Fitting a nanobody to a Planctomycetaceae histidine kinase

How can one binder satisfy a surface that is both oily and charged? This site on a Planctomycetaceae histidine kinase combines strands bearing nonpolar side chains with loops rich in acids. Covering the former displaces water favorably, while covering the latter is costly unless new polar partners are supplied.

The target sequence, possibly a single domain, is: MGFFDRFKSKPAAATVSSADSVARIMVVLECDGDQVLFILLADDGTINRMGTGTEDNREQGLFIGVIDTVAFVTVRSVCSPVLDDWIGGYGDPDAAGKRCKLLVGFQTSAGAELLSQWEYGTESKGPPAEVIAVVKRAVQATEDWYAEQKALSADG

The starting nanobody is: QVQLVESGGGLVQAGGSLRLSCAASGSIFGVKIMGWYRQAPGKQRELVAAIFSRRNINYADSVKGRFTISRDNAKNTVYLQMNSLKPGDTAVYYCNLLRYSLQGEGDYWGQGTQVTVSS

Numbering runs sequentially along each chain, without an antibody scheme. All structures and changes in binding here are predicted rather than measured.

At the start, the binder's CDR1 loop rests F29 and V31 on the target's strands and pairs K32 with target E30. CDR2 lies along target D34, Q35, M50 and E55. In CDR3, Y100 covers target F38, L62 and I64, while L102 nestles among strand residues including target M26 and F106.

Suppose S53T, in CDR2, is introduced. What happens to binding? It is predicted to improve greatly. Serine lies against target D34, whereas threonine meets target Q35 and hydrogen-bonds to Q60. Binder F52 also gains contact with target L62, and binder R54 a salt bridge to target E55. The added methyl group may settle the whole loop. S53T is carried forward.

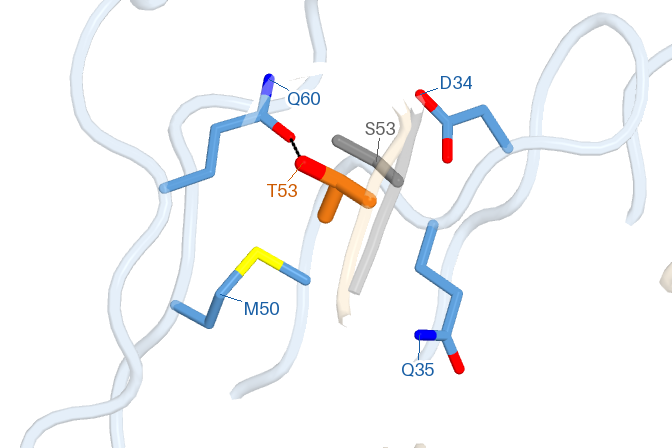
S53T near target D34, Q35, M50 and Q60, with the old side chain gray, the new one orange and target residues blue. Throughout, dashed lines are the polar contacts of just the one model drawn; the description keeps to bonds found in a majority of the models.

Suppose F52Y, next door, is present. Does the nanobody become a poorer binder? Yes, a far poorer one in the prediction. Phenylalanine presses against target M50, G61 and L62 and makes a backbone hydrogen bond with Q35. With tyrosine, the binder cannot be placed reliably, so we can only infer that a hydroxyl suits this nonpolar patch badly. F52 stays.

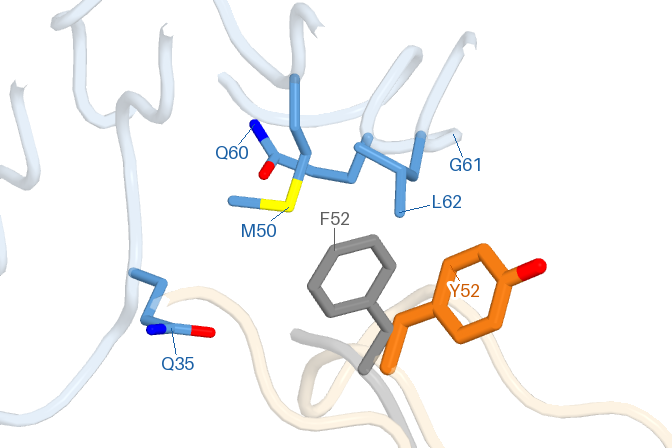
F52Y beside target Q35, M50, G61 and L62.

What is the consequence of F52V? Reduced predicted binding, so it is dropped. Valine only grazes target M50 and L62, probably because it is too small to replace the ring. Binder V31 picks up contact with both, but binder K32 loses its salt bridge to target E30 and its backbone bond to Q35.

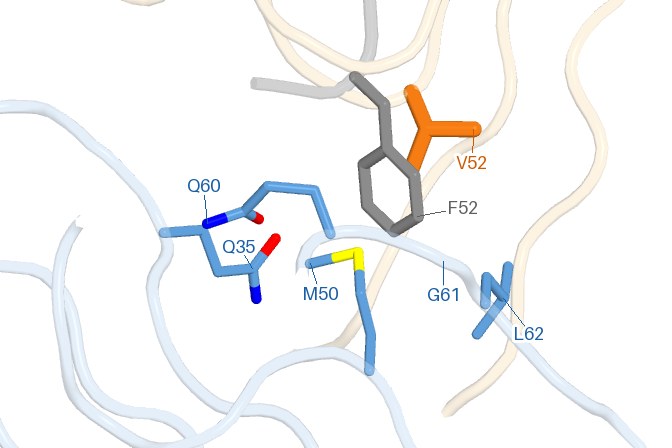
F52V beside target Q35, M50, G61 and L62.

If F52Q is adopted, is it worth keeping? No, computed binding declines sharply. Glutamine touches target G61 and hydrogen-bonds to the backbone of L62, but gives up M50, and binder K32 again parts from target E30. A new hydrogen bond apparently cannot repay the lost packing and charge pairing.

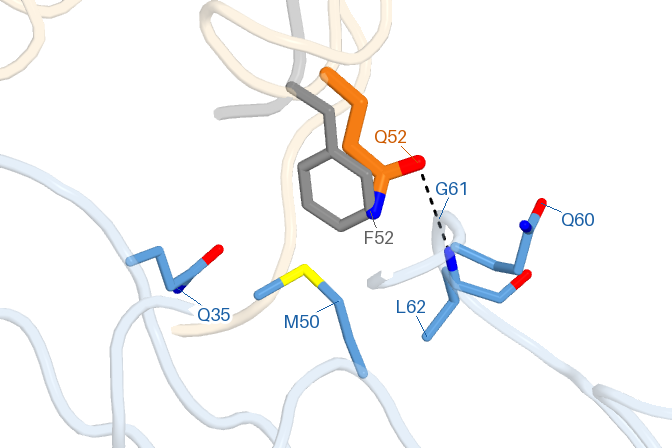
F52Q with target M50, Q60, G61 and L62.

How does T53Y affect affinity? Predicted affinity falls steeply, and threonine stays. Where threonine fits against target Q35 and Q60, tyrosine leaves no trustworthy bound arrangement. Its ring may be too bulky for the space.

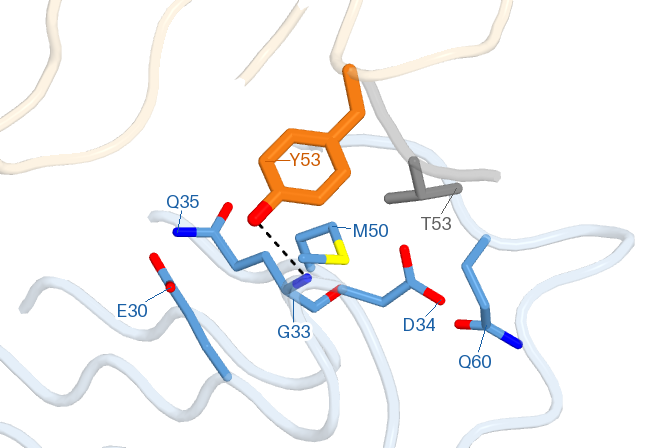
T53Y among target E30, D34, Q35, M50 and Q60.

Is T53I a downgrade from the best design so far? Yes, a large predicted downgrade, and it is set aside. Isoleucine branches like threonine but lacks the hydroxyl that could bond to target Q60. The binder's placement is again uncertain, but the series suggests that this position prefers a side chain that is at once small, branched and polar.

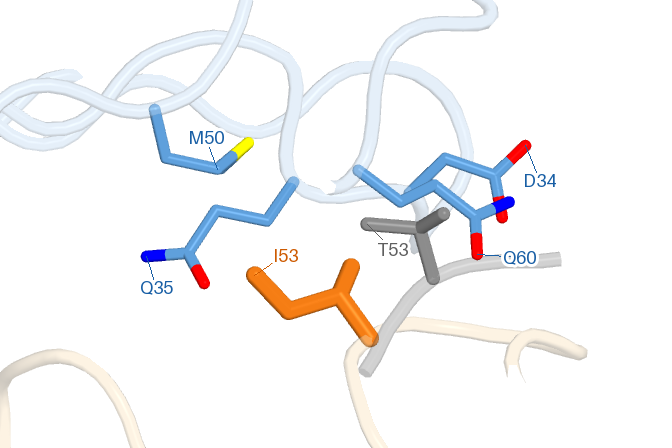
T53I near target D34, Q35, M50 and Q60.

Suppose E105D is introduced into CDR3. What happens to binding? It is expected to weaken greatly, so E105 remains. Glutamate only brushes target I64, yet shortening it while preserving its charge leaves no dependable model of the complex. The contacts do not explain this result.

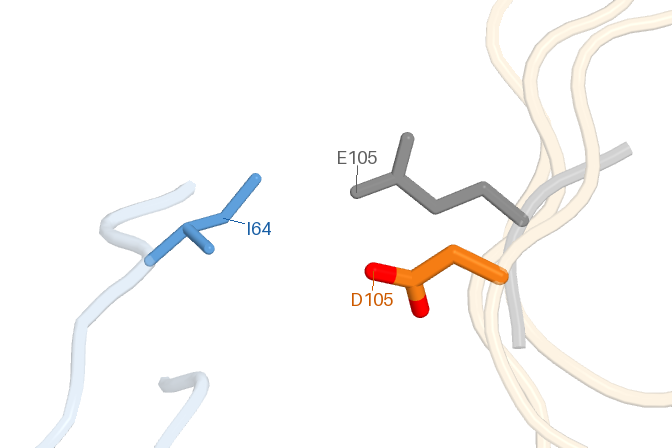
E105D near target I64.

With N56Q in CDR2, is this a poorer binder? Yes, it is predicted to be, and N56 is retained. Both amides hydrogen-bond to the backbone of target Q60, and glutamine also leans on that residue. However, binder T53 loses its packing against target Q60, and binder R54 its salt bridge to target E55. The longer side chain may disturb its neighbors.

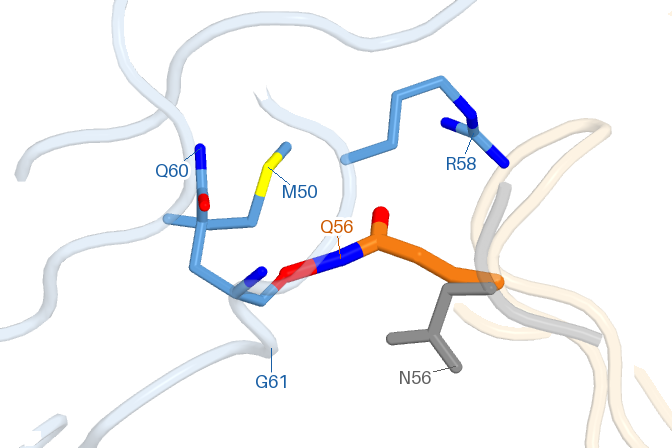
N56Q with target M50, R58, Q60 and G61.

What does Q103S, in CDR3, mean for binding? A predicted reduction, so it is not kept. Glutamine lies against target E113 and hydrogen-bonds to it, while serine scarcely reaches target Q107 or E113. Serine is polar too, but presumably too short to span the gap.

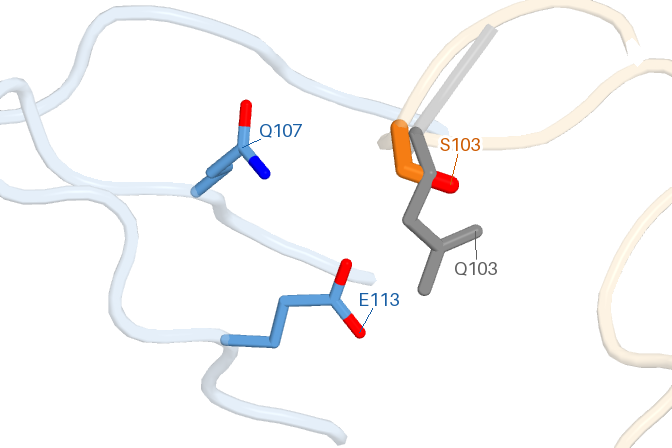
Q103S near target Q107 and E113.

Is F29W, in CDR1, worth adopting? Not especially, as predicted binding barely changes. Tryptophan preserves phenylalanine's contacts with target L103 and L115 and adds Q117. There seems to be room for a larger ring but little reward for it, and F29 stays.

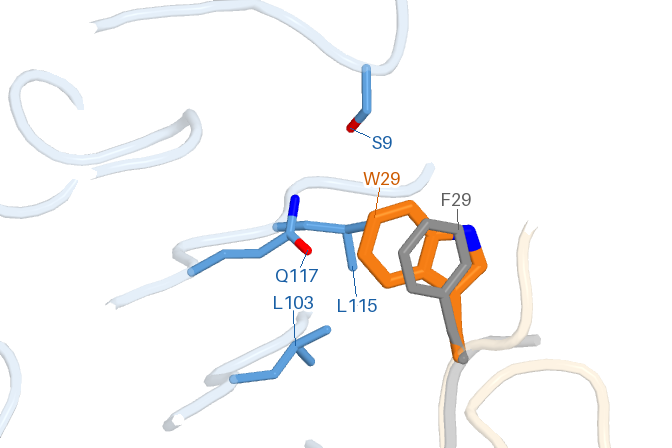
F29W beside target L103, L115 and Q117.

What effect does F29Y have on affinity? Computed affinity increases. Tyrosine still covers target L103 and L115, and now also meets M26 and hydrogen-bonds to E113, although binder Q103 loses its packing on that glutamate. The likely advantage over phenylalanine and tryptophan is a hydroxyl that reaches an acid at the rim of the oily patch. F29Y joins S53T in the best design so far.

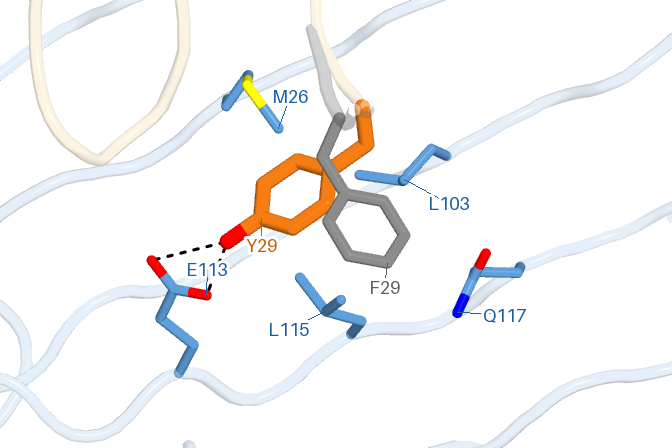
F29Y among target M26, L103, E113 and L115.

Should V31E, in CDR1, count as a downgrade? Yes, a severe one by prediction, and it is discarded. Valine contacts target Q35 and F38, while glutamate keeps only F38. The binder shifts, its K32 and F52 lose their backbone bonds to target Q35, and the salt bridge to target E30 breaks. A negative charge is probably unwelcome on a nonpolar patch bordered by acids.

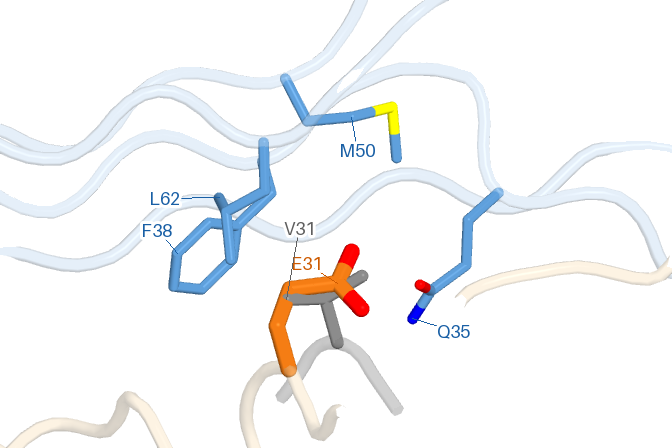
V31E with target Q35, F38, M50 and L62.

Suppose Y29R+R54S+G104R is introduced, changing each CDR. What happens to binding? It is predicted to weaken greatly, and none of these mutations is kept. Beforehand, binder Y29 covers target M26, L103 and L115, binder R54 grips target D32 and D34, and binder G104 skims target R24. Afterward, no credible placement emerges. Losing the ring, losing the salt bridge to target D34 or bringing positive charges together could each contribute, but this design cannot separate them.

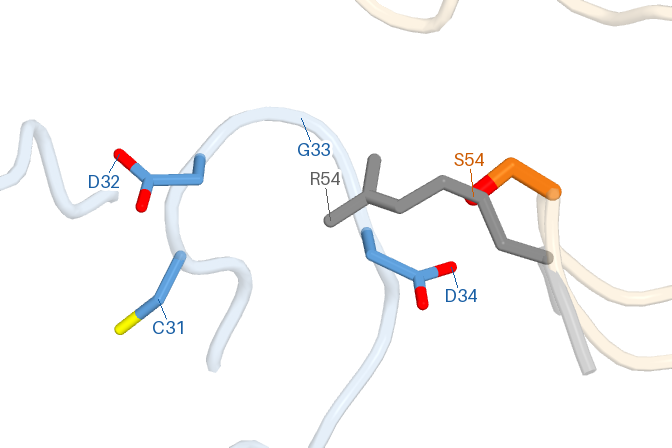
R54S, laid onto the earlier design's pose, near target C31, D32, G33 and D34.

Suppose V31F+T53Y+Y100M is present. Is the binder poorer? Yes, far poorer as modelled, so all three are left behind. In the best design so far, binder V31 and Y100 both rest on target F38, while binder T53 lightly touches target D34 and Q35. The new contacts are too uncertain to read. T53Y fares badly alone in an earlier design and may be enough to explain this, so we learn little about its companions.

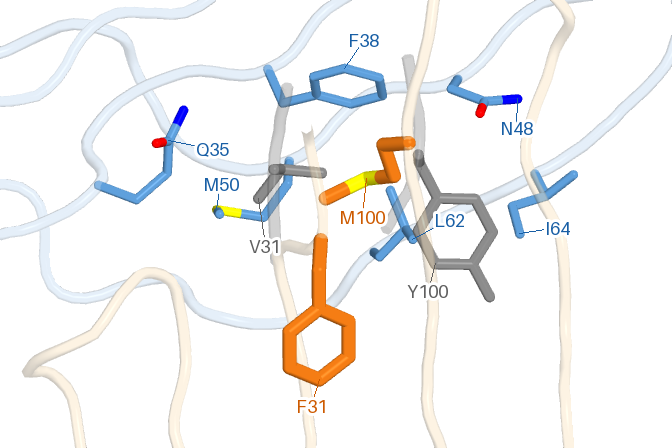
V31F+Y100M around target Q35, F38, M50, L62 and I64.

What is the consequence of V31L+F52I+N58K, spanning CDR1 and CDR2? Enhanced predicted binding, and all three are carried forward. Leucine keeps valine's contacts with target Q35 and F38 and extends to M50 and L62. Isoleucine gives up the ring's contacts with target G61 and L62 but retains M50 and the backbone bond to Q35. Binder T53 now meets target M50 too, while binder position 58 makes no steady contact before or after. Plausibly, the larger residue at 31 fills space vacated at 52, though no single mutation can be credited.

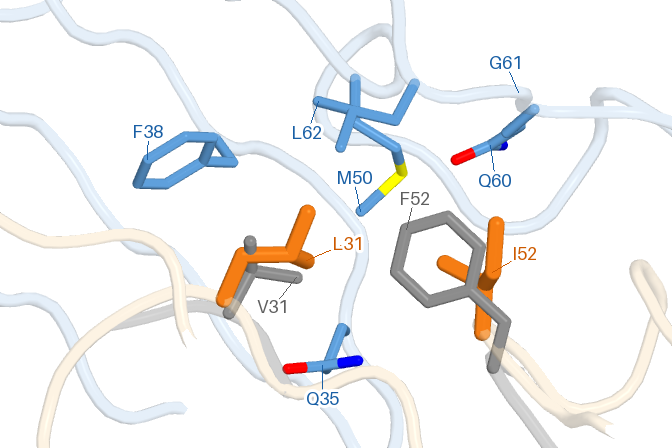
V31L+F52I around target Q35, F38, M50, G61 and L62.

The best design overall is F29Y+V31L+F52I+S53T+N58K. It is predicted to bind far better than the starting nanobody, and its interface is modelled with confidence.

Its sequence is: QVQLVESGGGLVQAGGSLRLSCAASGSIYGLKIMGWYRQAPGKQRELVAAIITRRNIKYADSVKGRFTISRDNAKNTVYLQMNSLKPGDTAVYYCNLLRYSLQGEGDYWGQGTQVTVSS

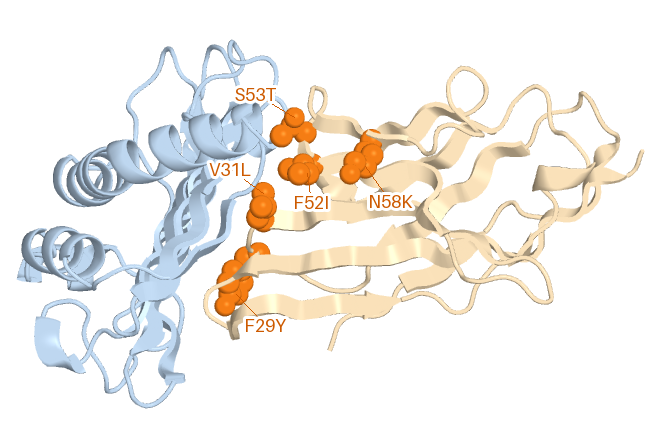
The whole final complex, with the target pale blue, the binder pale orange and side chains that differ from the start as orange spheres.

What, then, does this target want? Over its nonpolar surface, the predictions favor an aromatic ring at binder position 29, preferably tyrosine bonded to target E113, and complementary nonpolar side chains at 31 and 52, such as leucine with isoleucine, covering target F38, M50 and L62. Binder Y100 and L102 supply further packing, although neither is tested alone.

Around that core, the predictions favor threonine at binder position 53, asparagine at 56, glutamine at 103 and, for unclear reasons, glutamate at 105. The best model also pairs the binder's positive K32 with target E30 and its R54 with target D34 and E55, while preserving the backbone bonds to target Q35. The predictions argue against an acid at binder position 31, a polar group or a lone change to valine at 52, bulk at 53, and altering the reach of polar side chains that already meet their partners.